# Residue replacements in a minibinder against a Streptomyces collinus CAP domain-containing protein

The target is a CAP domain-containing protein from Streptomyces collinus: MTKSRPGRIARGAAILSAALISGLLGLTGPSQAQTGSQFTDAERNAVLALHNQERQAVGVPPLVWSNQLAADAQAWAALGTGQHSDPTTGQRPANQGESLYESWGTPTPPRDSIARDAAAWWASEKQYYNADPNKKIDPAHAVNDPDPAKRTNFYRWGHYTQMVWSSTREIGCGMKQGAPKPNGWFVVCRYRSAGNIAGQTPYTPGQAPSPAGQMATVVGED

The starting minibinder is: MIDFTEEEMDEFLDELAREFPADVEFVQIDDFVIAVVGPFVEVVFREYIDENGERRYRLLELKVKR

Co-folded model of the target and the binder:
Amino acid sequence: MTKSRPGRIARGAAILSAALISGLLGLTGPSQAQTGSQFTDAERNAVLALHNQERQAVGVPPLVWSNQLAADAQAWAALGTGQHSDPTTGQRPANQGESLYESWGTPTPPRDSIARDAAAWWASEKQYYNADPNKKIDPAHAVNDPDPAKRTNFYRWGHYTQMVWSSTREIGCGMKQGAPKPNGWFVVCRYRSAGNIAGQTPYTPGQAPSPAGQMATVVGED
Amino acid sequence: MIDFTEEEMDEFLDELAREFPADVEFVQIDDFVIAVVGPFVEVVFREYIDENGERRYRLLELKVKR
Repeated sequence: MTKSRPGRIARGAAILSAALISGLLGLTGPSQAQTGSQFTDAERNAVLALHNQERQAVGVPPLVWSNQLAADAQAWAALGTGQHSDPTTGQRPANQGESLYESWGTPTPPRDSIARDAAAWWASEKQYYNADPNKKIDPAHAVNDPDPAKRTNFYRWGHYTQMVWSSTREIGCGMKQGAPKPNGWFVVCRYRSAGNIAGQTPYTPGQAPSPAGQMATVVGED
Repeated sequence: MIDFTEEEMDEFLDELAREFPADVEFVQIDDFVIAVVGPFVEVVFREYIDENGERRYRLLELKVKR
């Protein structure tokens, strides 16, 4: 079967955004893994900072790290599937959201920036969310519906909306080197309670930004 | 090192795109060819001319989010 070739390489000025190639973060090597997760403290702090910067900008309370979510994320990352866990078969609790990131290269991308790059790429979807006149989660149409007019816009910005989902309070992440691809990294983040609820929006537009550094009491024990 | 002819690169990208509800789009910046599959995949190649005068594409980086 002959497949229609996409348009040939356009030579000239770039059309894609500047965020196409991940930058390097020059942090020192891994310090301490979280209990039950391979994320270092530096990786946790980078992911939290990016999430909470976006949350502050839209006036929602910051996320706190959950060691239990991190352990859950790590268990899934360790399987190296590169795929979402399925809450309908019990692979993930139904109250947890999940975002995935994979980075592969020759040579293998350096670890130092992988977790930050994942969160940055998820956050970059805000440009699509902000431009969309229809900001409610609409699950009525599959992302792969053959009619493009029936596809939901959620697939374009759903990582961003999970990052800023007002009723989500917790995040935890894990990662795996060498799977699903040998020269790669697989990152899993879990959120509780799951955002992206059908018929809802992530936050009330026009809220004042949350004060920087204002935290709900840190969740102590899991 | 993974190098492709143009046809091999197209086949590789078509296989990647099969699982996503989006088409492959390309942008070139100097010698870098960036292939994008919707919001899901970004692939970076380096374009060069080999010793036989043939155009080649070296796979440098692939990122996926789900």

All structures and effects of sequence changes described here are computed predictions, not measurements.

## Trial 1

All told, the p.Glu47Asp + p.Leu59Ile + p.Lys65Leu variant is predicted to bind far more weakly than the starting design, which stays the running best. Originally, binder Leu59 rests on target Trp104, while binder Lys65 lies against target Trp121, Trp122 and His159 and forms a salt bridge with Glu125. Binder Glu47 has no steady partner. The variant cannot be placed reliably, and the three effects cannot be separated here.

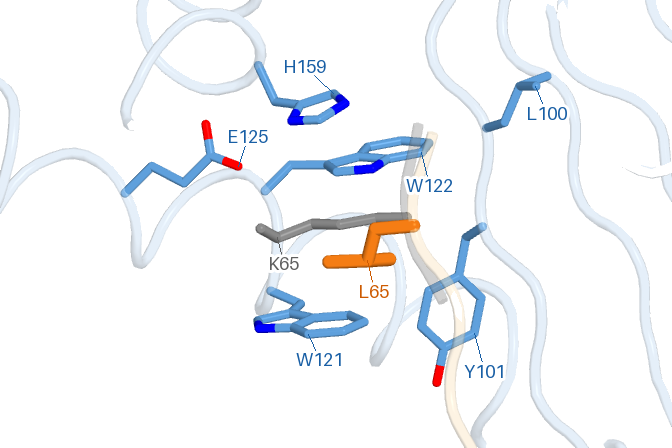
Binder p.Lys65Leu is overlaid on the earlier pose near target Trp121, Trp122 and Glu125, with the old side chain gray, the new one orange and target residues blue. These views use one predicted model apiece and draw its polar contacts as dashes; the text counts only contacts that most of the models share.

## Trial 2

If p.Lys65Leu is tested alone, it is expected to come out far behind the running best. The binder adopts a different pose, where its Leu65 makes no lasting contact. Lysine offers a hydrocarbon stem to the target's aromatic rings and a positive tip to its Glu125. Leucine is shorter, branched and uncharged, so it probably cannot do both jobs.

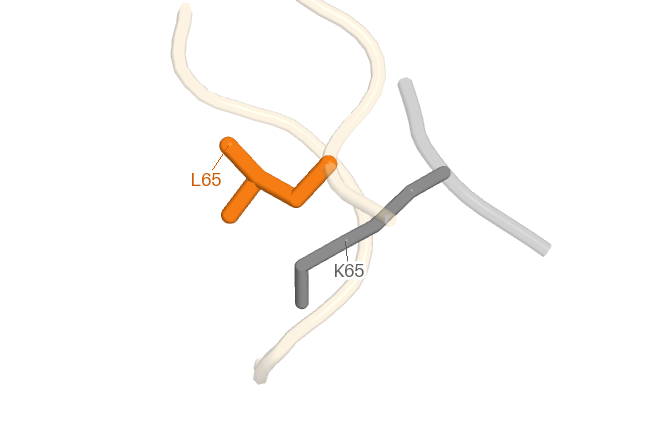
Binder p.Lys65Leu is shown with the old binder laid onto the new pose and no target residue close enough to draw.

## Trial 3

Swapped into the running best, p.Phe26Tyr + p.Gln28Tyr + p.Phe40Ile is predicted to impair binding. Beforehand, binder Phe26 and Gln28 both touch target Ile9, the glutamine hydrogen-bonds to target Ala10 and Arg11, and binder Phe40 leans on target Tyr155. In the shifted pose, all three new residues merely graze the target. Fresh contacts, including a hydrogen bond from binder Glu61 to target Ser103, apparently fail to compensate.

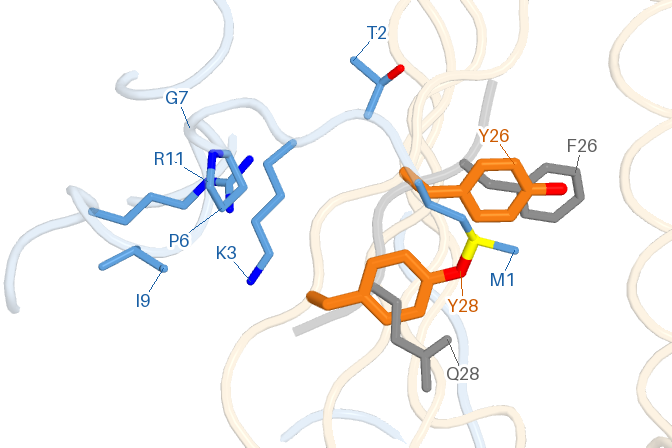
Binder p.Gln28Tyr and p.Phe26Tyr are shown with target Met1, Lys3, Ile9 and Arg11.

## Trial 4

p.Glu6Tyr + p.Glu42Met + p.Arg66Asn: a much worse predicted binder, with no dependable pose. Arg66, the binder's last residue, normally pairs backbones with target Leu100, hydrogen-bonds to target Gly82, His84 and His159, and forms a salt bridge with target Glu102. Asparagine lacks its reach and charge. That is a plausible cause, although binder Glu42, which touches target Trp121, and the more peripheral Glu6 also change.

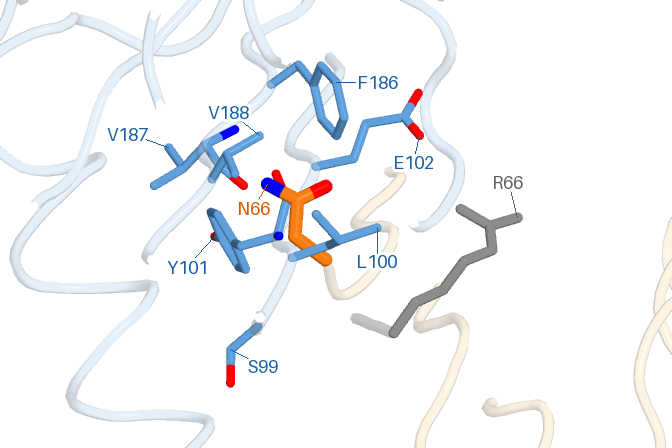
Binder p.Arg66Asn is overlaid on the earlier pose near target Leu100, Tyr101 and Glu102.

## Trial 5

Should p.Gln28Phe + p.Glu42Phe + p.Leu62Pro be adopted, the target is expected to be held far more weakly. No convincing complex emerges. Binder Leu62 ordinarily lies against target Trp104 and hydrogen-bonds to it, backbone to backbone. Proline has no amide hydrogen and fits strands poorly, so it may break this pairing. The two phenylalanines could also disturb contacts with target Arg11 and Trp121.

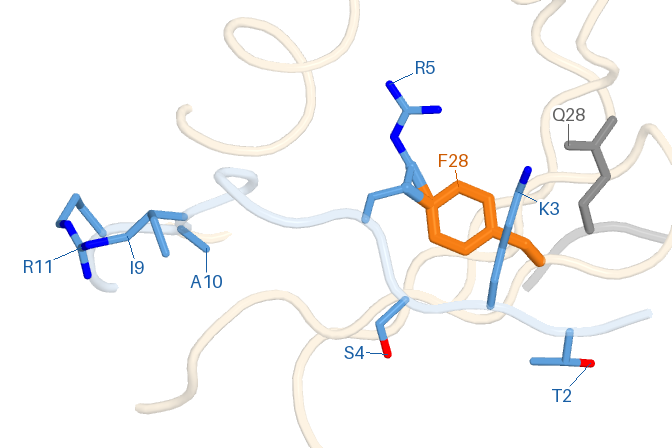
Binder p.Gln28Phe is shown with target Ile9, Ala10 and Arg11.

## Trial 6

All told, the p.Pro21Lys + p.Val36Trp + p.Arg66Thr variant is predicted to bind much more weakly, and its placement is uncertain. In the running best, binder Pro21 only brushes target Val143 and Asn144, and binder Val36 has no stable target contact. Suspicion therefore falls on trading the binder's well-connected Arg66 for a short threonine, though a bulky tryptophan could also strain the fold.

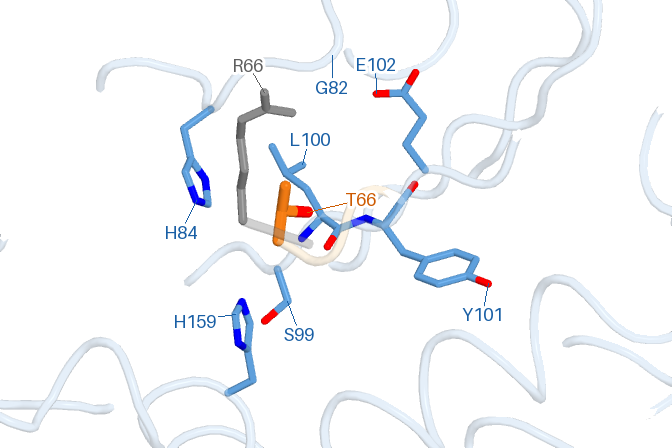
Binder p.Arg66Thr is overlaid on the earlier pose near target Gly82, His84, Leu100 and Glu102.

## Trial 7

If p.Val27Met + p.Ile29Leu + p.Lys65Thr is tested, the prediction puts it far behind the running best, without a trustworthy pose. Binder Val27 normally meets target Ala14 and Leu16, whereas binder Ile29 has no regular partner. Threonine at binder position 65 cannot form the salt bridge to target Glu125, which may be enough to explain the loss, given trial 2.

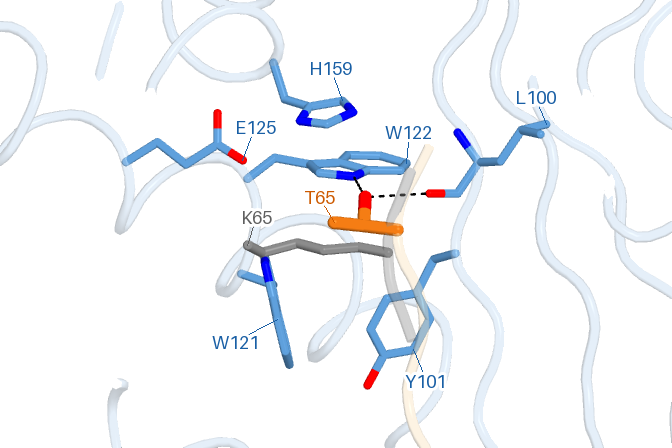
Binder p.Lys65Thr is shown with target Trp121, Trp122, Glu125 and His159.

## Trial 8

Swapped into the running best, p.Arg66Phe impairs modelled binding. The binder sits differently, and its Phe66 keeps none of the arginine's contacts around target His84 and Leu100, even those made through the backbone. This replacement isolates the position and suggests that bulk cannot stand in for a long, flexible hydrogen-bond donor.

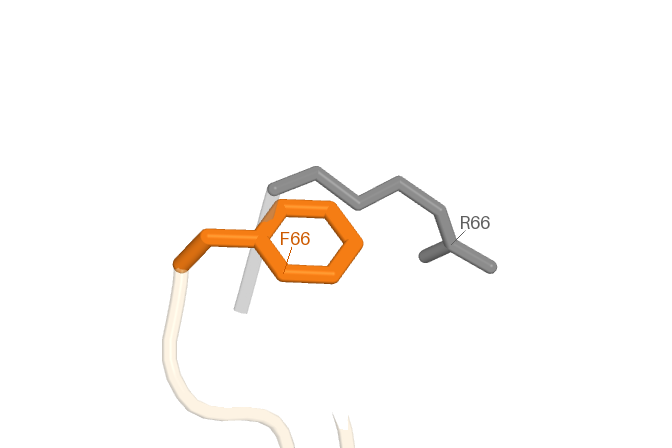
Binder p.Arg66Phe is shown with the old binder laid onto the new pose and no target residue within drawing range.

## Trial 9

p.Leu59Arg: a far worse binder, by prediction. Binder Leu59 covers target Trp104 and makes a backbone hydrogen bond to target Thr106, while the variant finds no reliable pose. Arginine can stack on tryptophan in other settings, but this spot seems to prefer a compact, nonpolar side chain.

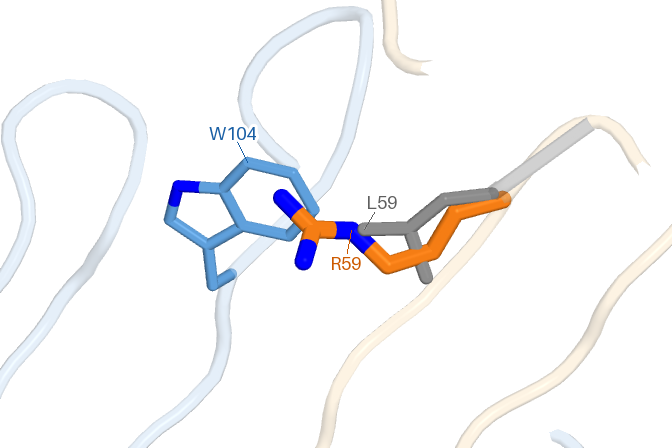
Binder p.Leu59Arg is overlaid on the earlier pose beside target Trp104.

## Trial 10

Should p.Lys65Tyr be adopted, the predicted hold on the target becomes far weaker, with no well-defined complex. A ring might seem a natural partner for target Trp121, Trp122 and His159. However, tyrosine is rigid and, like leucine and threonine, offers target Glu125 no positive charge, so it probably misses what the site needs.

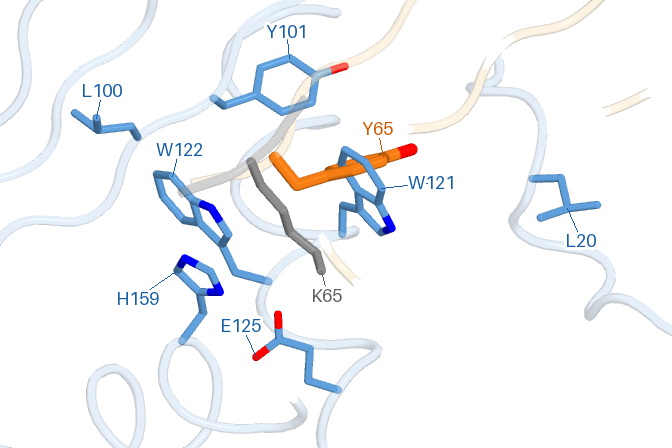
Binder p.Lys65Tyr is overlaid on the earlier pose among target Trp121, Trp122, Glu125 and His159.

## Trial 11

All told, the p.Arg55Trp variant is predicted to bind about as well as the running best, and it is not kept. Binder Arg55 makes no consistent target contact, and tryptophan only skims target Arg5. The large ring presumably adds little because it has so little surface to settle against.

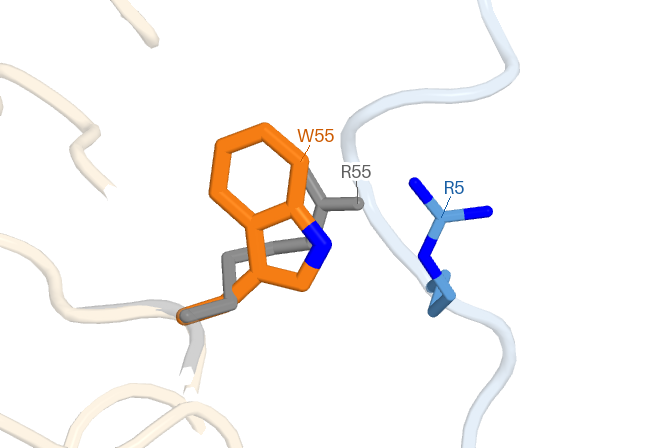
Binder p.Arg55Trp is shown near target Arg5, with the old binder laid onto the new pose.

## Trial 12

If p.Pro21Phe is tested, it is expected to come out ahead, and it becomes the running best. Where the binder's loop proline hardly reaches target Val143 and Asn144, phenylalanine rests against target Asn144 and Pro146 and makes a backbone hydrogen bond to target Arg151. A broader side chain and a freer backbone may both help.

The pose shifts, bringing binder Asp10 against target Lys3. Binder Arg66 loses its salt bridge with target Glu102, so that pairing appears dispensable.

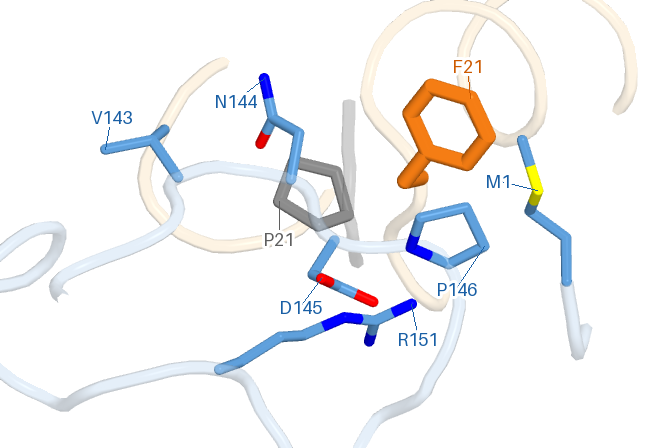
Binder p.Pro21Phe is shown with target Asn144, Pro146 and Arg151.

## Trial 13

Swapped into the running best, which now carries Phe21, p.Asp23Trp sharply impairs predicted binding. Binder Asp23 is a loop residue with no steady target partner, and tryptophan gains only a glancing touch on target Asn144. The binder shifts, and its Asp10 leaves target Lys3. These small contact changes do not explain so large a drop.

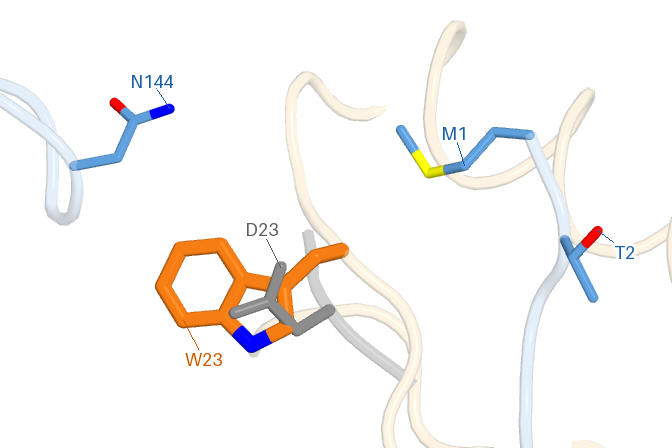
Binder p.Asp23Trp is shown with target Met1, Thr2 and Asn144.

## Trial 14

p.Phe20Gln + p.Pro39Phe + p.Leu59Ser: a much worse computed binder. In a shifted pose, binder Gln20 grazes target Asn144, and binder Phe39 keeps the proline's contact with target Arg156 but not Tyr155. Binder Ser59 lets go of target Trp104 and Thr106, consistent with a need for nonpolar bulk there, although the blame may be shared. The salt bridge from binder Arg66 to target Glu102 returns without rescuing the design.

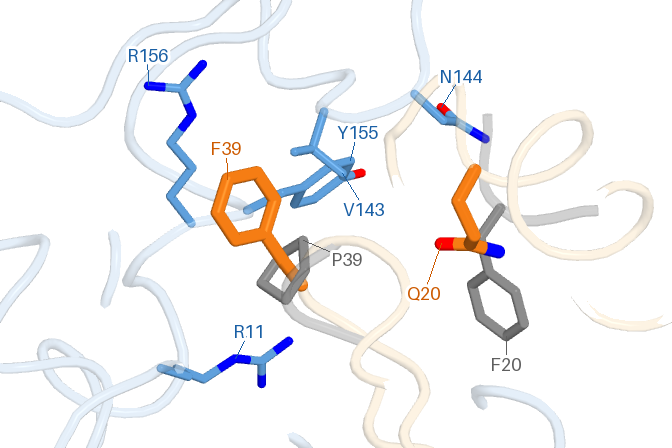
Binder p.Pro39Phe and p.Phe20Gln are shown with target Asn144, Tyr155 and Arg156.

## Trial 15

Should p.Val36Tyr + p.Glu61Ser + p.Val64Ile be adopted, the target is predicted to be held more tightly, so all three join the running best. Binder Ile64 retains valine's backbone pairing with target Glu102 and now also presses against that residue, plausibly through its extra carbon.

Binder Tyr36 has no lasting target contact, and binder Ser61 only brushes target Trp104 and Gly105. As the pose shifts, binder Val27 and Ile34 release target Leu16. The isoleucine offers the most visible explanation, but no variant isolates it.

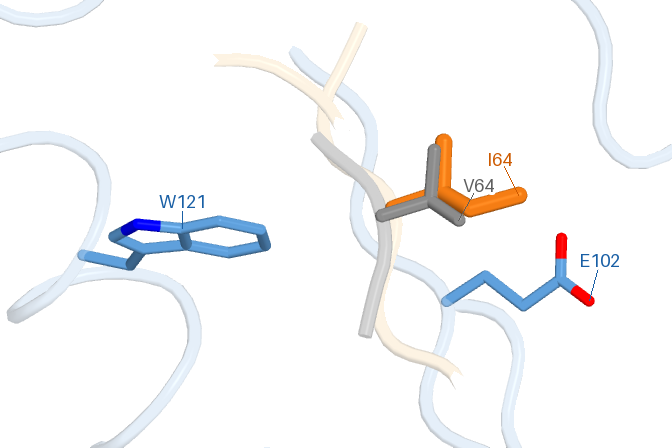
Binder p.Val64Ile is shown with target Glu102 and Trp121.

## Trial 16

All told, the p.Leu16Tyr + p.Phe26Leu + p.Glu54Arg variant is expected to bind far more weakly. Binder Phe26 by now lies against target Arg5, a contact that leucine loses as the pose moves. Aromatic rings suit arginine's flat, charged end, so this may matter. Binder positions 16 and 54 make no steady target contact before or after, but could act through the fold.

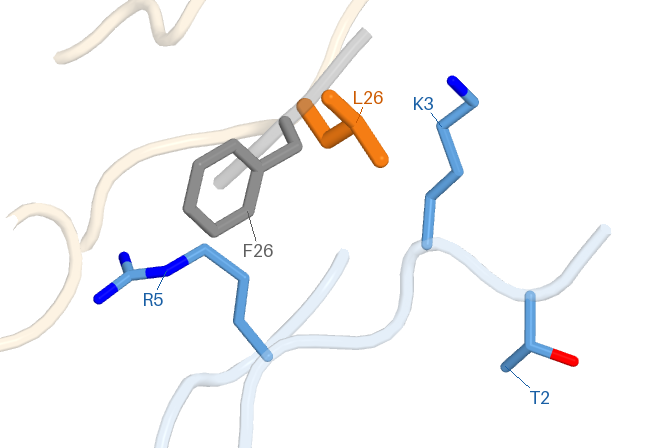
Binder p.Phe26Leu is shown with target Thr2, Lys3 and Arg5.

## Trial 17

If p.Ile2Met + p.Val24Thr + p.Lys65Arg is tested, it is predicted to trail the running best by a wide margin. Binder Arg65 keeps lysine's aromatic neighbours and the salt bridge to target Glu125, and binder position 24 remains marginal. The clearest loss is binder Ile2's contact with target Trp104, which methionine does not reproduce. Either that loss or a subtler misfit of the arginine could be responsible.

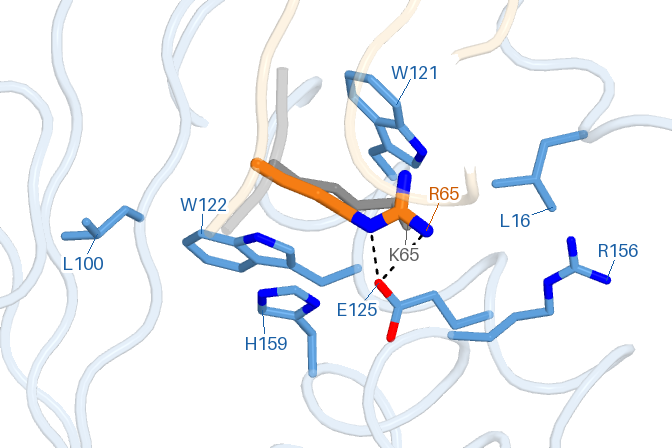
Binder p.Lys65Arg is shown with target Trp121, Trp122, Glu125 and His159.

## Trial 18

Swapped into the running best, p.Phe21Ala + p.Ser61Ala + p.Lys63Tyr severely impairs modelled binding and leaves the pose unresolved. Binder Lys63 normally lies on target Trp121, where a stiff tyrosine might crowd the paired strands. Binder Phe21 and Ser61 touch the target only lightly at this stage, but alanine removes the ring introduced in trial 12, so the cause remains open.

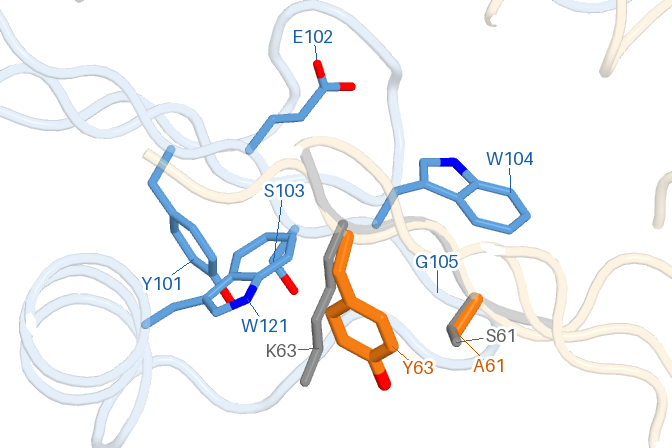
Binder p.Lys63Tyr and p.Ser61Ala are overlaid on the earlier pose near target Tyr101, Trp104 and Trp121.

## The overall best and what the target wants

The best design comes from trial 15, carries p.Pro21Phe + p.Val36Tyr + p.Glu61Ser + p.Val64Ile, and is predicted to bind far better than the start, with a confidently modelled interface: MIDFTEEEMDEFLDELAREFFADVEFVQIDDFVIAYVGPFVEVVFREYIDENGERRYRLLSLKIKR

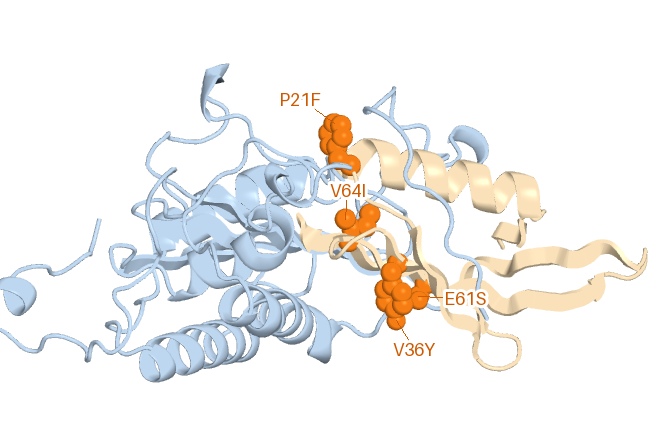
The whole final complex is shown with the target pale blue, the binder pale orange and the side chains that differ from the start as orange spheres.

The predictions favor a binder whose last strand pairs with the target's backbone, joining binder Leu60, Leu62, Ile64 and Arg66 to target Thr106, Trp104, Glu102 and Leu100, respectively. That strand does best ending in long, positive side chains: Lys65 for target Glu125 and its aromatic neighbours, and Arg66 for the target loop around Gly82 and His84. Nonpolar binder Ile2, Leu59 and Leu62 cover target Trp104, and binder Lys63 lies along target Trp121.

Around this core, the predictions favor phenylalanine at binder position 21, and Tyr36, Ser61 and Ile64 as a set. The best design also places binder Glu6, Asp10 and Phe26 against target Arg5, and binder Phe40 against target Tyr155, though none of these is tested alone.

The predictions argue against uncharged residues at binder positions 65 and 66, charged or small polar ones at 59, tryptophan at 23 and, probably, proline within the pairing strand.